A surface that sets acidic side chains beside exposed hydrophobic ones poses a double problem of recognition. A partner must cover the nonpolar groups without stripping water from the neighboring carboxylates, unless it offers them a charge or a hydrogen bond in return. The acyl carrier protein of Pseudomonas presented such a surface, largely helical, to a designed nanobody. Every structure and binding outcome described here was predicted by computation rather than measured.

Target sequence: MDNEALRNKLNVMIAEQLGISEQEVSRGYGGYGHTLENLGADEYDIISLLMALSGEFGISISDEDAQTLDTPKAIYEYILKQTKG

Starting nanobody sequence: DVQLVESGGGLVQAGGSLRLSCAASGFTFSDHDMYWGRQAPGKGREWVSGISKNGRQTAYASSVKGRFTISRDNAKNTLYLQMNNLKPEDTALYYCVKTRHLYDYSTKIYSKRRYWGQGTQVTVSS

Here is the predicted structure of the unmutated complex.
């Protein structure tokens, strides 16, 4: 999967779990203050997203790593690192 | 109508065990991730555990890891929480949680609605 396809897939997954538009998710890649919490995520949204990522990409996300995944950009960079081998 | 009915709570001594059940109806249970939450006296609600729709992914709050096990039986539309080595701080109202996601193709906007059971009381005496 190329980088654009991965980013688009992650945008859909995040939008679905948070109940927002893909456009709102895409703006999170631009930066400051676009945490998942600022996009409206609660604890259940975060856990659901992490379970979805683990299942979709066949990975285990440690509690330590999960604490770093607070923006769509951080998630994209993490999954890219985990899947590019 | 979505209904989530919890059972299995009660009074138990510290170190004891309980198994909670959540009977689900009014939706296709196997299409949904499910969660347990709890609310201790005088405190806000906190999540406890989650399980994916096919049962293959689970998650736990750090305070319950190694003591609680979430599971589901999709044939029986039932969510479970096995609670072992219970502590007084586990005393709370325990409830199951479901999220419904919808997608509007014209606006390309997802939305969500969250459903809660009424809960089952767990009281752990020291």
């Amino acid at each position: 999967m190329d980088n654009e396809a991965l980013r688009n897939k992650l945008n859909v997954m995040i939008a679905e779990q948070l109940g927002i538009s893909e456009q709102e998710v895409s703006r999170g890649y631009g930066g400051y203050g676009h945490t998942l919490e600022n996009l409206g995520a609660d604890e259940y949204d975060i856990i659901s997203l992490l379970m979805a990522l683990s299942g979709e990409f066949g990975i285990s996300i440690s509690d330590e790593d999960a604490q770093t995944l607070d923006t769509p950009k951080a998630i994209y960079e993490y999954i890219l690192k985990q899947t590019k081998g | 109508d979505v209904q989530l009915v919890e059972s299995g709570g009660g009074l138990v001594q510290a170190g004891g065990s309980l198994r909670l059940s959540c009977a689900a109806s009014g939706f296709t249970f196997s299409d949904h991730d499910m969660y347990w939450g709890r609310q201790a006296p005088g405190k806000g609600r906190e999540w406890v555990s989650g399980i994916s729709k096919n049962g293959r992914q689970t998650a736990y709050a750090s305070s319950v890891k190694g003591r609680f096990t979430i599971s589901r039986d999709n044939a029986k539309n039932t969510l479970y929480l096995q609670m072992n080595n219970l502590k007084p701080e586990d005393t709370a109202l325990y409830y199951c949680v479901k999220t419904r996601h919808l997608y509007d193709y014209s606006t390309k906007i997802y939305s969500k609605r969250r459903y809660w059971g009424q809960g089952t009381q767990v009281t752990v005496s020291s």

Residues are numbered sequentially along each chain, not by an antibody scheme. In the starting model, binder Asp33, Tyr35, Trp47, Gln57 and Val97 lay along the target's helical stretch from Glu43 to Gly55. Binder Arg114 formed salt bridges with target Asp42 and Asp45, and binder Lys65 paired with target Asp63. At each step, a script made a change to the incumbent, the best design so far, and the variant was compared with it.

The first step, p.Tyr35Phe, removed the hydroxyl from a CDR1 tyrosine that lay against target Tyr44 and Ser48 and hydrogen-bonded to the serine. Predicted binding was stronger, and the variant became the incumbent. Phe35 gave up Ser48, kept Tyr44 and reached target Ile47 and Met51. A wholly nonpolar ring probably suited this hydrophobic patch well enough to outweigh the lost hydrogen bond.

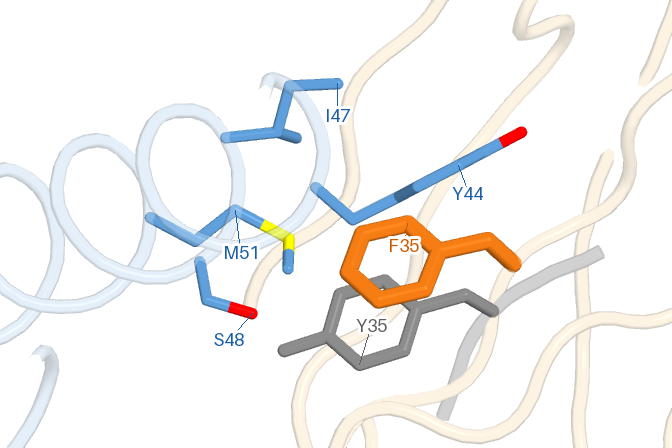
The p.Tyr35Phe change, with the old side chain in gray, the new one in orange, and target Tyr44, Ile47, Ser48 and Met51 in blue. Each close-up shows one of several predicted models, with close polar atoms joined by dashes; only those that persist from model to model count as bonds in the text.

Next, p.Phe35Asn put a small amide in place of the ring that spanned target Tyr44, Ile47 and Met51. The variant ranked far lower, and Phe35 stayed. Asn35 touched only Tyr44, and binder Ala59 also lost contact with target Met51. Asparagine was presumably too short and too polar to cover the patch.

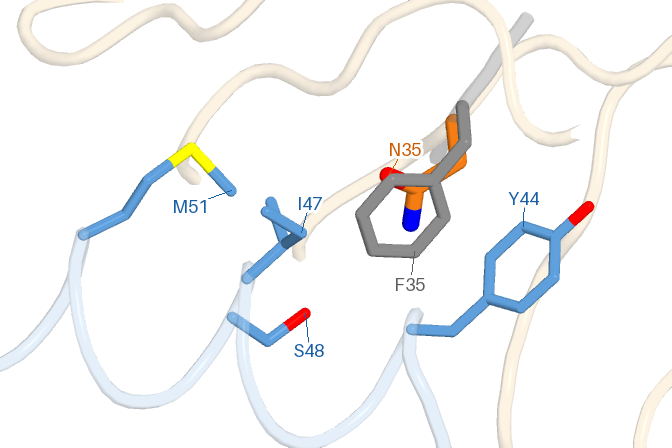
Binder p.Phe35Asn beside target Tyr44, Ile47, Ser48 and Met51.

In CDR3, p.Tyr105Gln replaced a tyrosine that had no persistent contact with the target. Predicted binding was essentially unchanged, and the incumbent stood. The glutamine found no partner either, which suggested that the position lay outside the interface.

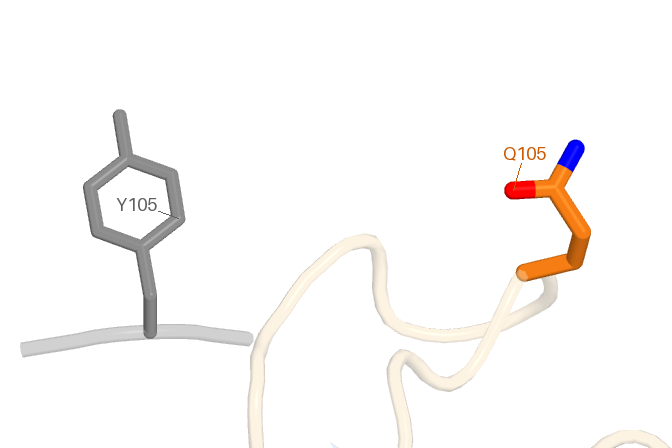
The p.Tyr105Gln change, with the old binder laid onto the new pose and no target residue near enough to draw.

The change p.Ser52Met lengthened a CDR2 side chain that only grazed target Met51. The two designs ranked about level, so the serine was retained. Binder Met52 rested against target Met51 and Ala52, but binder Asp33 lost its own contact with Met51. The gain and the loss may have canceled.

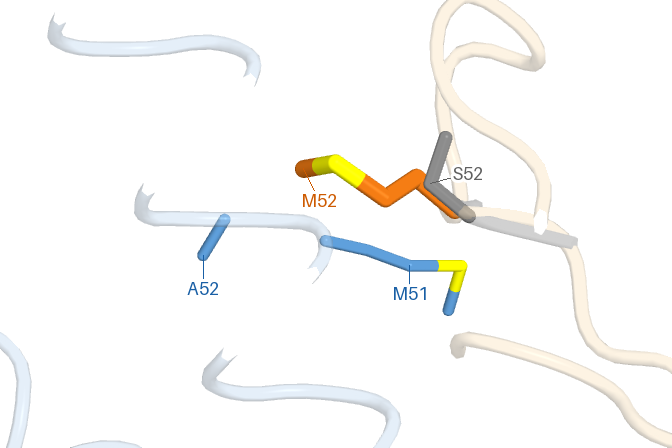
Binder p.Ser52Met near target Met51 and Ala52.

With p.Phe35Ile, a branched aliphatic group replaced the ring lying across target Tyr44, Ile47 and Met51. This design underperformed badly in silico and was dropped. Like asparagine, isoleucine held on to Tyr44 alone. Hydrophobicity by itself thus seemed insufficient, and the reach and flat face of the ring probably mattered.

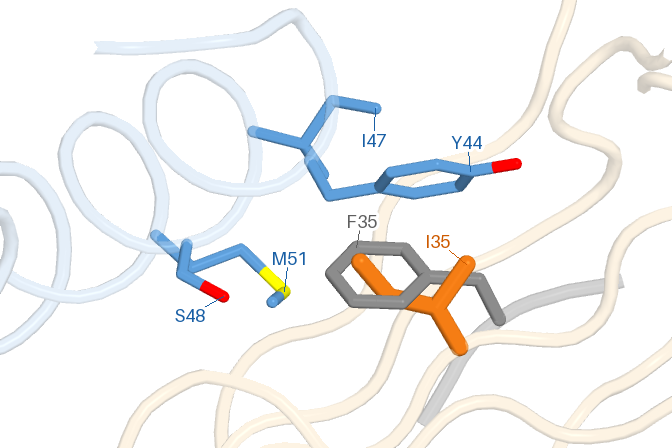
The p.Phe35Ile change facing target Tyr44, Ile47, Ser48 and Met51.

The following step, p.Ile51Tyr, enlarged a CDR2 residue that was in marginal contact with the target's Met51. It was expected neither to help nor to hurt, and was not adopted. The tyrosine remained just as marginal. Binder Ser52 gained contact with target Met51, and binder Leu102 with target Gly19, but these additions brought no evident advantage.

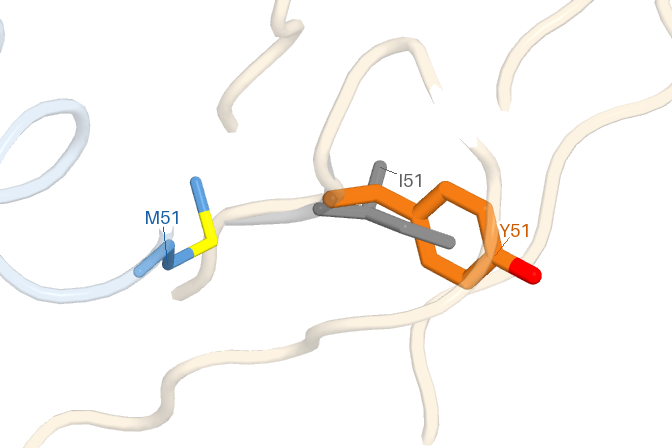
Binder p.Ile51Tyr shown with target Met51.

Binder Tyr110 in CDR3, which leaned on target Ile20 in the incumbent, was then altered by p.Tyr110Leu. The ranking hardly moved, and the tyrosine was kept. Leucine left Ile20 and merely brushed target Gly19, so the aromatic contact had probably contributed little.

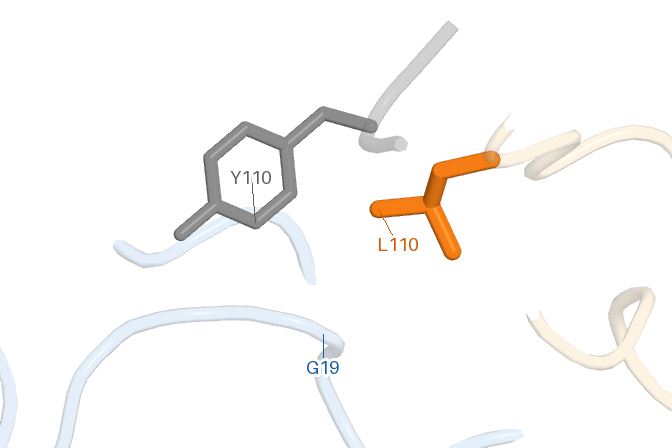
The p.Tyr110Leu change near target Gly19, with the old binder superposed on the new pose.

A charge reversal, p.Arg113Glu, fell on a CDR3 arginine with no lasting partner on the target. The variant was a comparable predicted binder and did not displace the incumbent. Glu113 was equally unengaged. Even against an acidic protein, added negative charge appeared tolerable when it stayed clear of the contact surface.

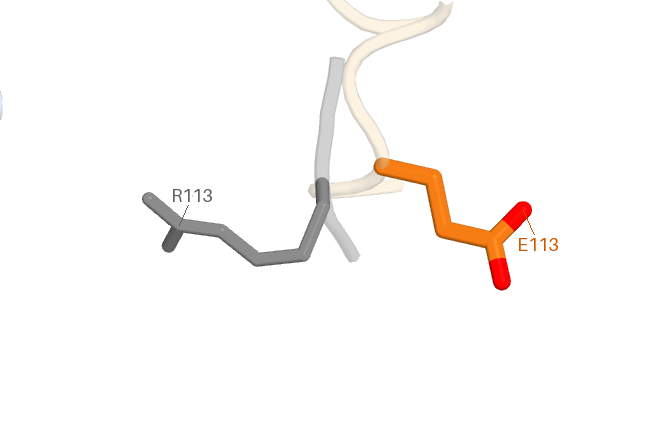
Binder p.Arg113Glu, with the old binder overlaid on the new pose and no target residue within drawing range.

The step p.Ile109Ser made a hydrophobic CDR3 residue small and polar, at a position that did not consistently meet the target in the incumbent. Predicted binding stayed about the same, and the change was set aside. The serine also made no regular contact. A hydrogen bond appeared between binder His101 and target Asp45, without apparent benefit.

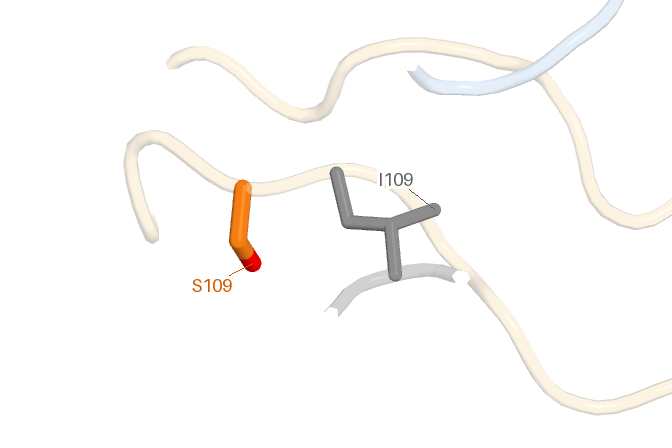
The p.Ile109Ser change, with the old binder placed on the new pose and no target residue close enough to show.

In CDR2, p.Gln57Leu exchanged an amide for a branched hydrocarbon where the glutamine ran alongside target Met51, Ser54 and Gly55. The result was a much poorer predicted binder and was discarded. Leu57 kept Met51 and Ser54 but not Gly55. Binder Asp33 lost its hydrogen bond to target Ser48 and binder Ala59 parted from target Met51, although binder His101 gained contact with target Glu16. The shorter, nonpolar side chain may have fitted this end of the helix poorly and unsettled its neighbors.

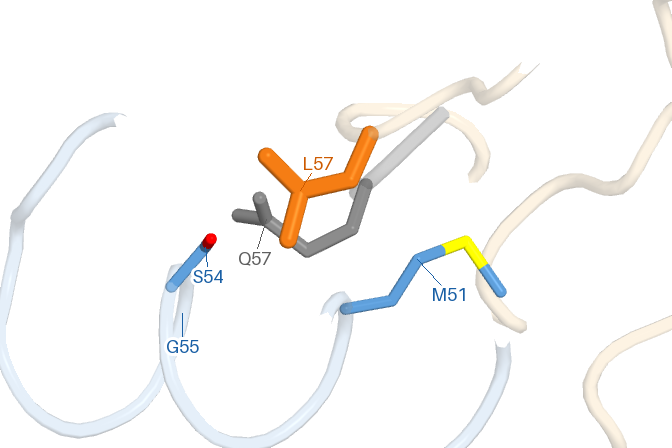
Binder p.Gln57Leu against target Met51, Ser54 and Gly55.

The isomeric change p.Leu102Ile moved the branch point of a CDR3 side chain that lacked any stable target contact. It performed on a par with the incumbent in silico and was not carried forward. Isoleucine likewise stayed off the target, leaving little for the difference in shape to act on.

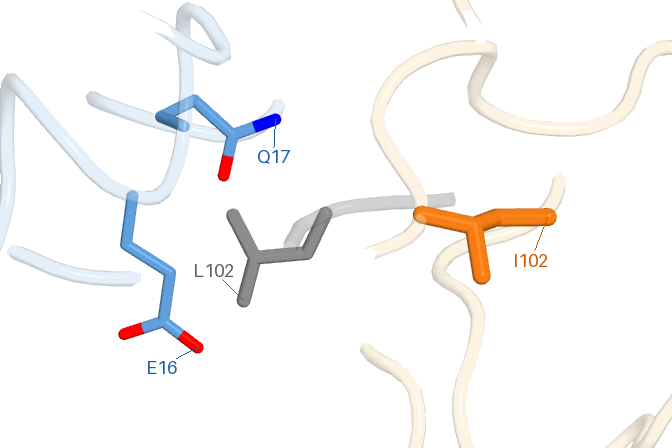
The p.Leu102Ile change with target Glu16 and Gln17.

In CDR1, p.Asp33Ile removed a carboxylate from a residue that hydrogen-bonded to target Ser48 and touched Met51. Predicted binding was weaker, so the aspartate remained. Ile33 lay against Ser48 with no hydrogen bond and no longer met Met51. Covering the serine hydroxyl without supplying a polar partner was a likely cost.

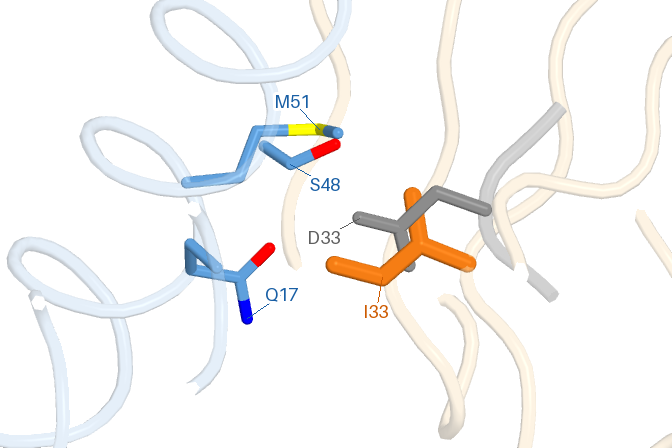
Binder p.Asp33Ile among target Gln17, Ser48 and Met51.

Then p.Gln57Glu placed a negative charge on the side chain that bordered target Met51, Ser54 and Gly55. The variant ranked about equal with the incumbent, which was retained. Glutamate, nearly identical to glutamine in shape, preserved the same contacts. Taken with the leucine result, this suggested that length and a polar tip mattered here more than charge.

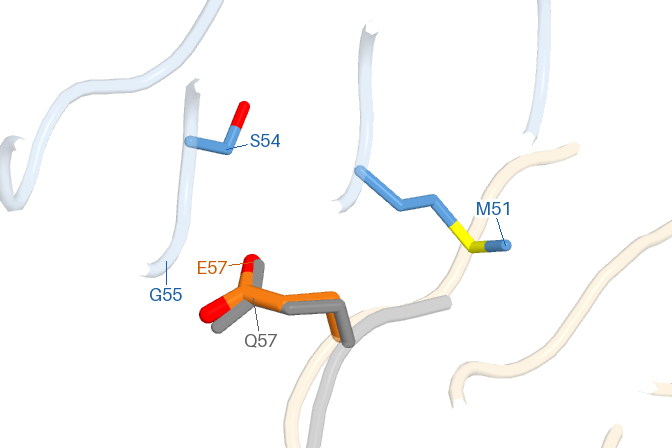
The p.Gln57Glu change alongside target Met51, Ser54 and Gly55.

The change p.Thr99Gln extended a CDR3 residue that made only glancing contact with target Asp45 and Ser48. It outperformed the incumbent in silico and was carried forward together with Phe35. Gln99 formed a hydrogen bond with target Gln17, while binder His101 settled against target Leu18 and Gly19. The longer side chain probably reached a polar partner unavailable to threonine, helping to seat the loop on this second segment of the target.

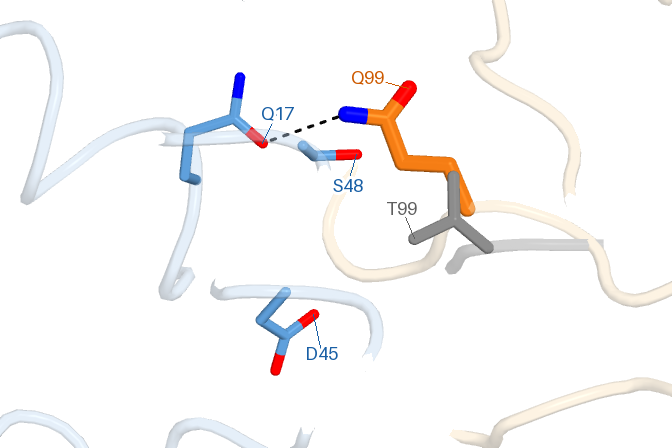
Binder p.Thr99Gln with target Gln17, Asp45 and Ser48.

On this new background, p.Phe35Ile was tried again, with the ring now touching target Tyr44 and Ile47. The variant ranked lower and was rejected. Ile35 once more contacted only Tyr44. Binder Gln99 left target Gln17 to lie against Tyr44 and hydrogen-bond to its backbone, and binder Arg100 lost a salt bridge with target Asp42. The ring seemed both to cover the patch and to help keep CDR3 in register.

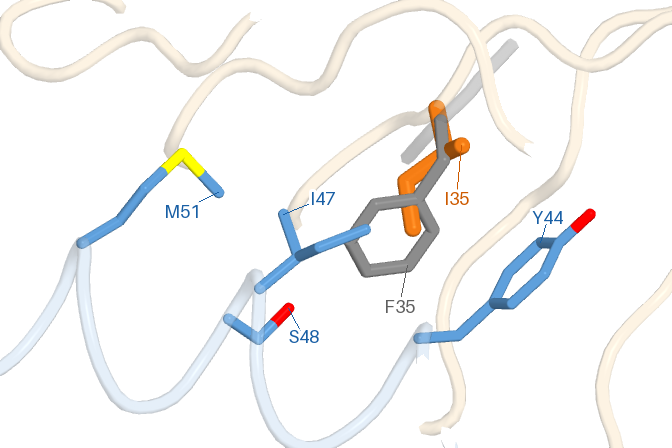
The p.Phe35Ile change shown with target Tyr44, Ile47, Ser48 and Met51.

With p.Arg114Ser, a short neutral residue replaced the CDR3 arginine that bridged target Asp42 and Asp45 and lay against Tyr44. The change was expected to hurt binding and was not kept. Ser114 made no sustained contact, and binder Arg100 lost its links to target Asp42 and the Gly40 backbone. Binder Gln99 shifted from target Gln17 to Asp42 and Tyr44, and binder Tyr110 met target Gly19. These neutral contacts apparently could not replace the lost ion pairs.

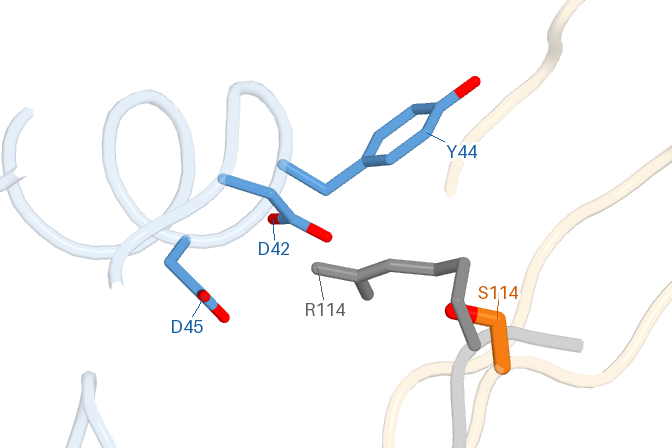
Binder p.Arg114Ser opposite target Asp42, Tyr44 and Asp45.

The step p.Gly50Trp introduced an indole at a CDR2 glycine that just skimmed target Met51. Predicted binding was far weaker, and the glycine stayed. Trp50 did contact Met51, but binder Asp33 and Gln57 both lost that residue, and Asp33 also lost its hydrogen bond to target Ser48. A new backbone hydrogen bond between binder Trp47 and target Glu43, and contact between binder Tyr110 and target Gly19, did not compensate. The bulky ring probably wedged its neighbors away from the helix.

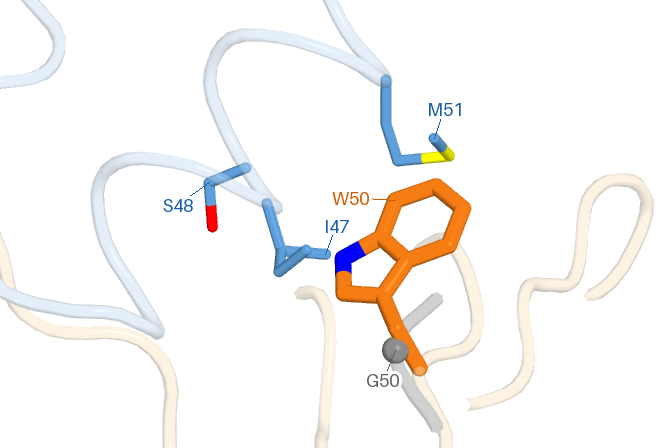
The p.Gly50Trp change next to target Ile47, Ser48 and Met51.

In p.Arg114Lys, an amine replaced the guanidinium of the residue that engaged target Asp42, Asp45 and Tyr44. The variant underperformed in silico, leaving the incumbent in place. Lys114 retained Tyr44 and the salt bridge to Asp42, but not the one to Asp45. As with serine, binder Arg100 lost target Gly40 and Asp42, and binder Tyr110 gained target Gly19. Binder Gln99 moved its hydrogen bond from target Gln17 to Asp45, while binder His101 bonded to the Gln17 backbone. Positive charge alone seemed inadequate, perhaps because the broad guanidinium was better shaped to span both carboxylates.

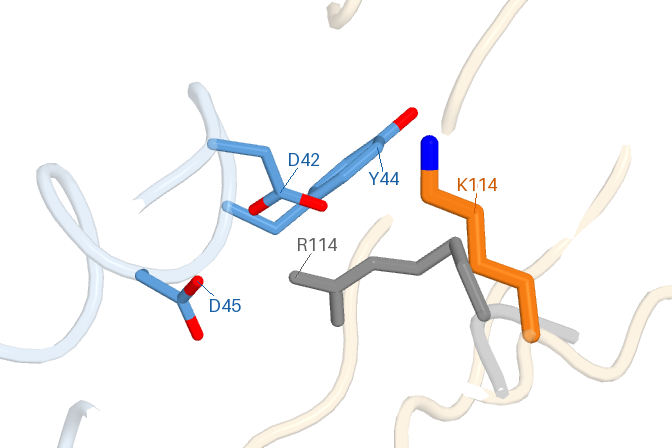
Binder p.Arg114Lys facing target Asp42, Tyr44 and Asp45.

The best design overall carried p.Tyr35Phe and p.Thr99Gln. It ranked far higher than the starting nanobody, and its interface was modeled with confidence.

Final nanobody sequence: DVQLVESGGGLVQAGGSLRLSCAASGFTFSDHDMFWGRQAPGKGREWVSGISKNGRQTAYASSVKGRFTISRDNAKNTLYLQMNNLKPEDTALYYCVKQRHLYDYSTKIYSKRRYWGQGTQVTVSS

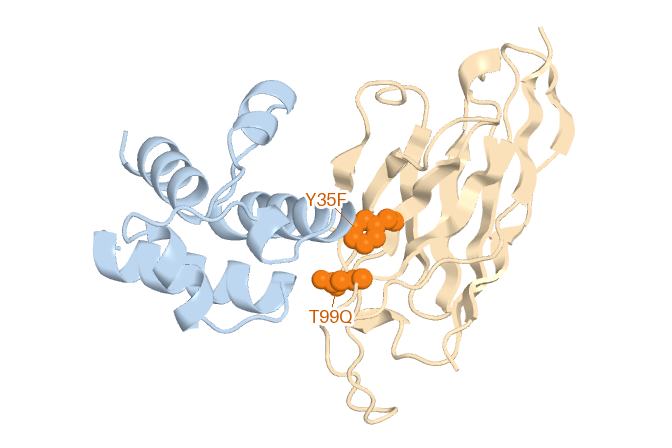
The whole final complex, with the target in pale blue, the binder in pale orange, and the changed binder side chains Phe35 and Gln99 as orange spheres.

The predictions favored a binder that answered each part of the site with matching chemistry. Over target Tyr44 and Ile47, they preferred phenylalanine at binder position 35 to tyrosine, isoleucine or asparagine. Along the same helix, they favored aspartate at binder position 33 as a partner for target Ser48, and glutamine or glutamate at 57 beside target Met51, Ser54 and Gly55. The target's Asp42 and Asp45 were best met by arginine at binder position 114, and its Gln17 by glutamine at 99. Binder Trp47, Ala59, Lys65, Val97, Arg100 and His101 completed the modeled interface, although no step varied them.

The changes tried at binder positions 51, 52, 102, 105, 109, 110 and 113 made little predicted difference. What the predictions disfavored was losing the ring at 35, putting branched hydrocarbons in place of the polar groups at 33 and 57, crowding position 50 with a large side chain, and giving up the guanidinium at 114, even for another cation.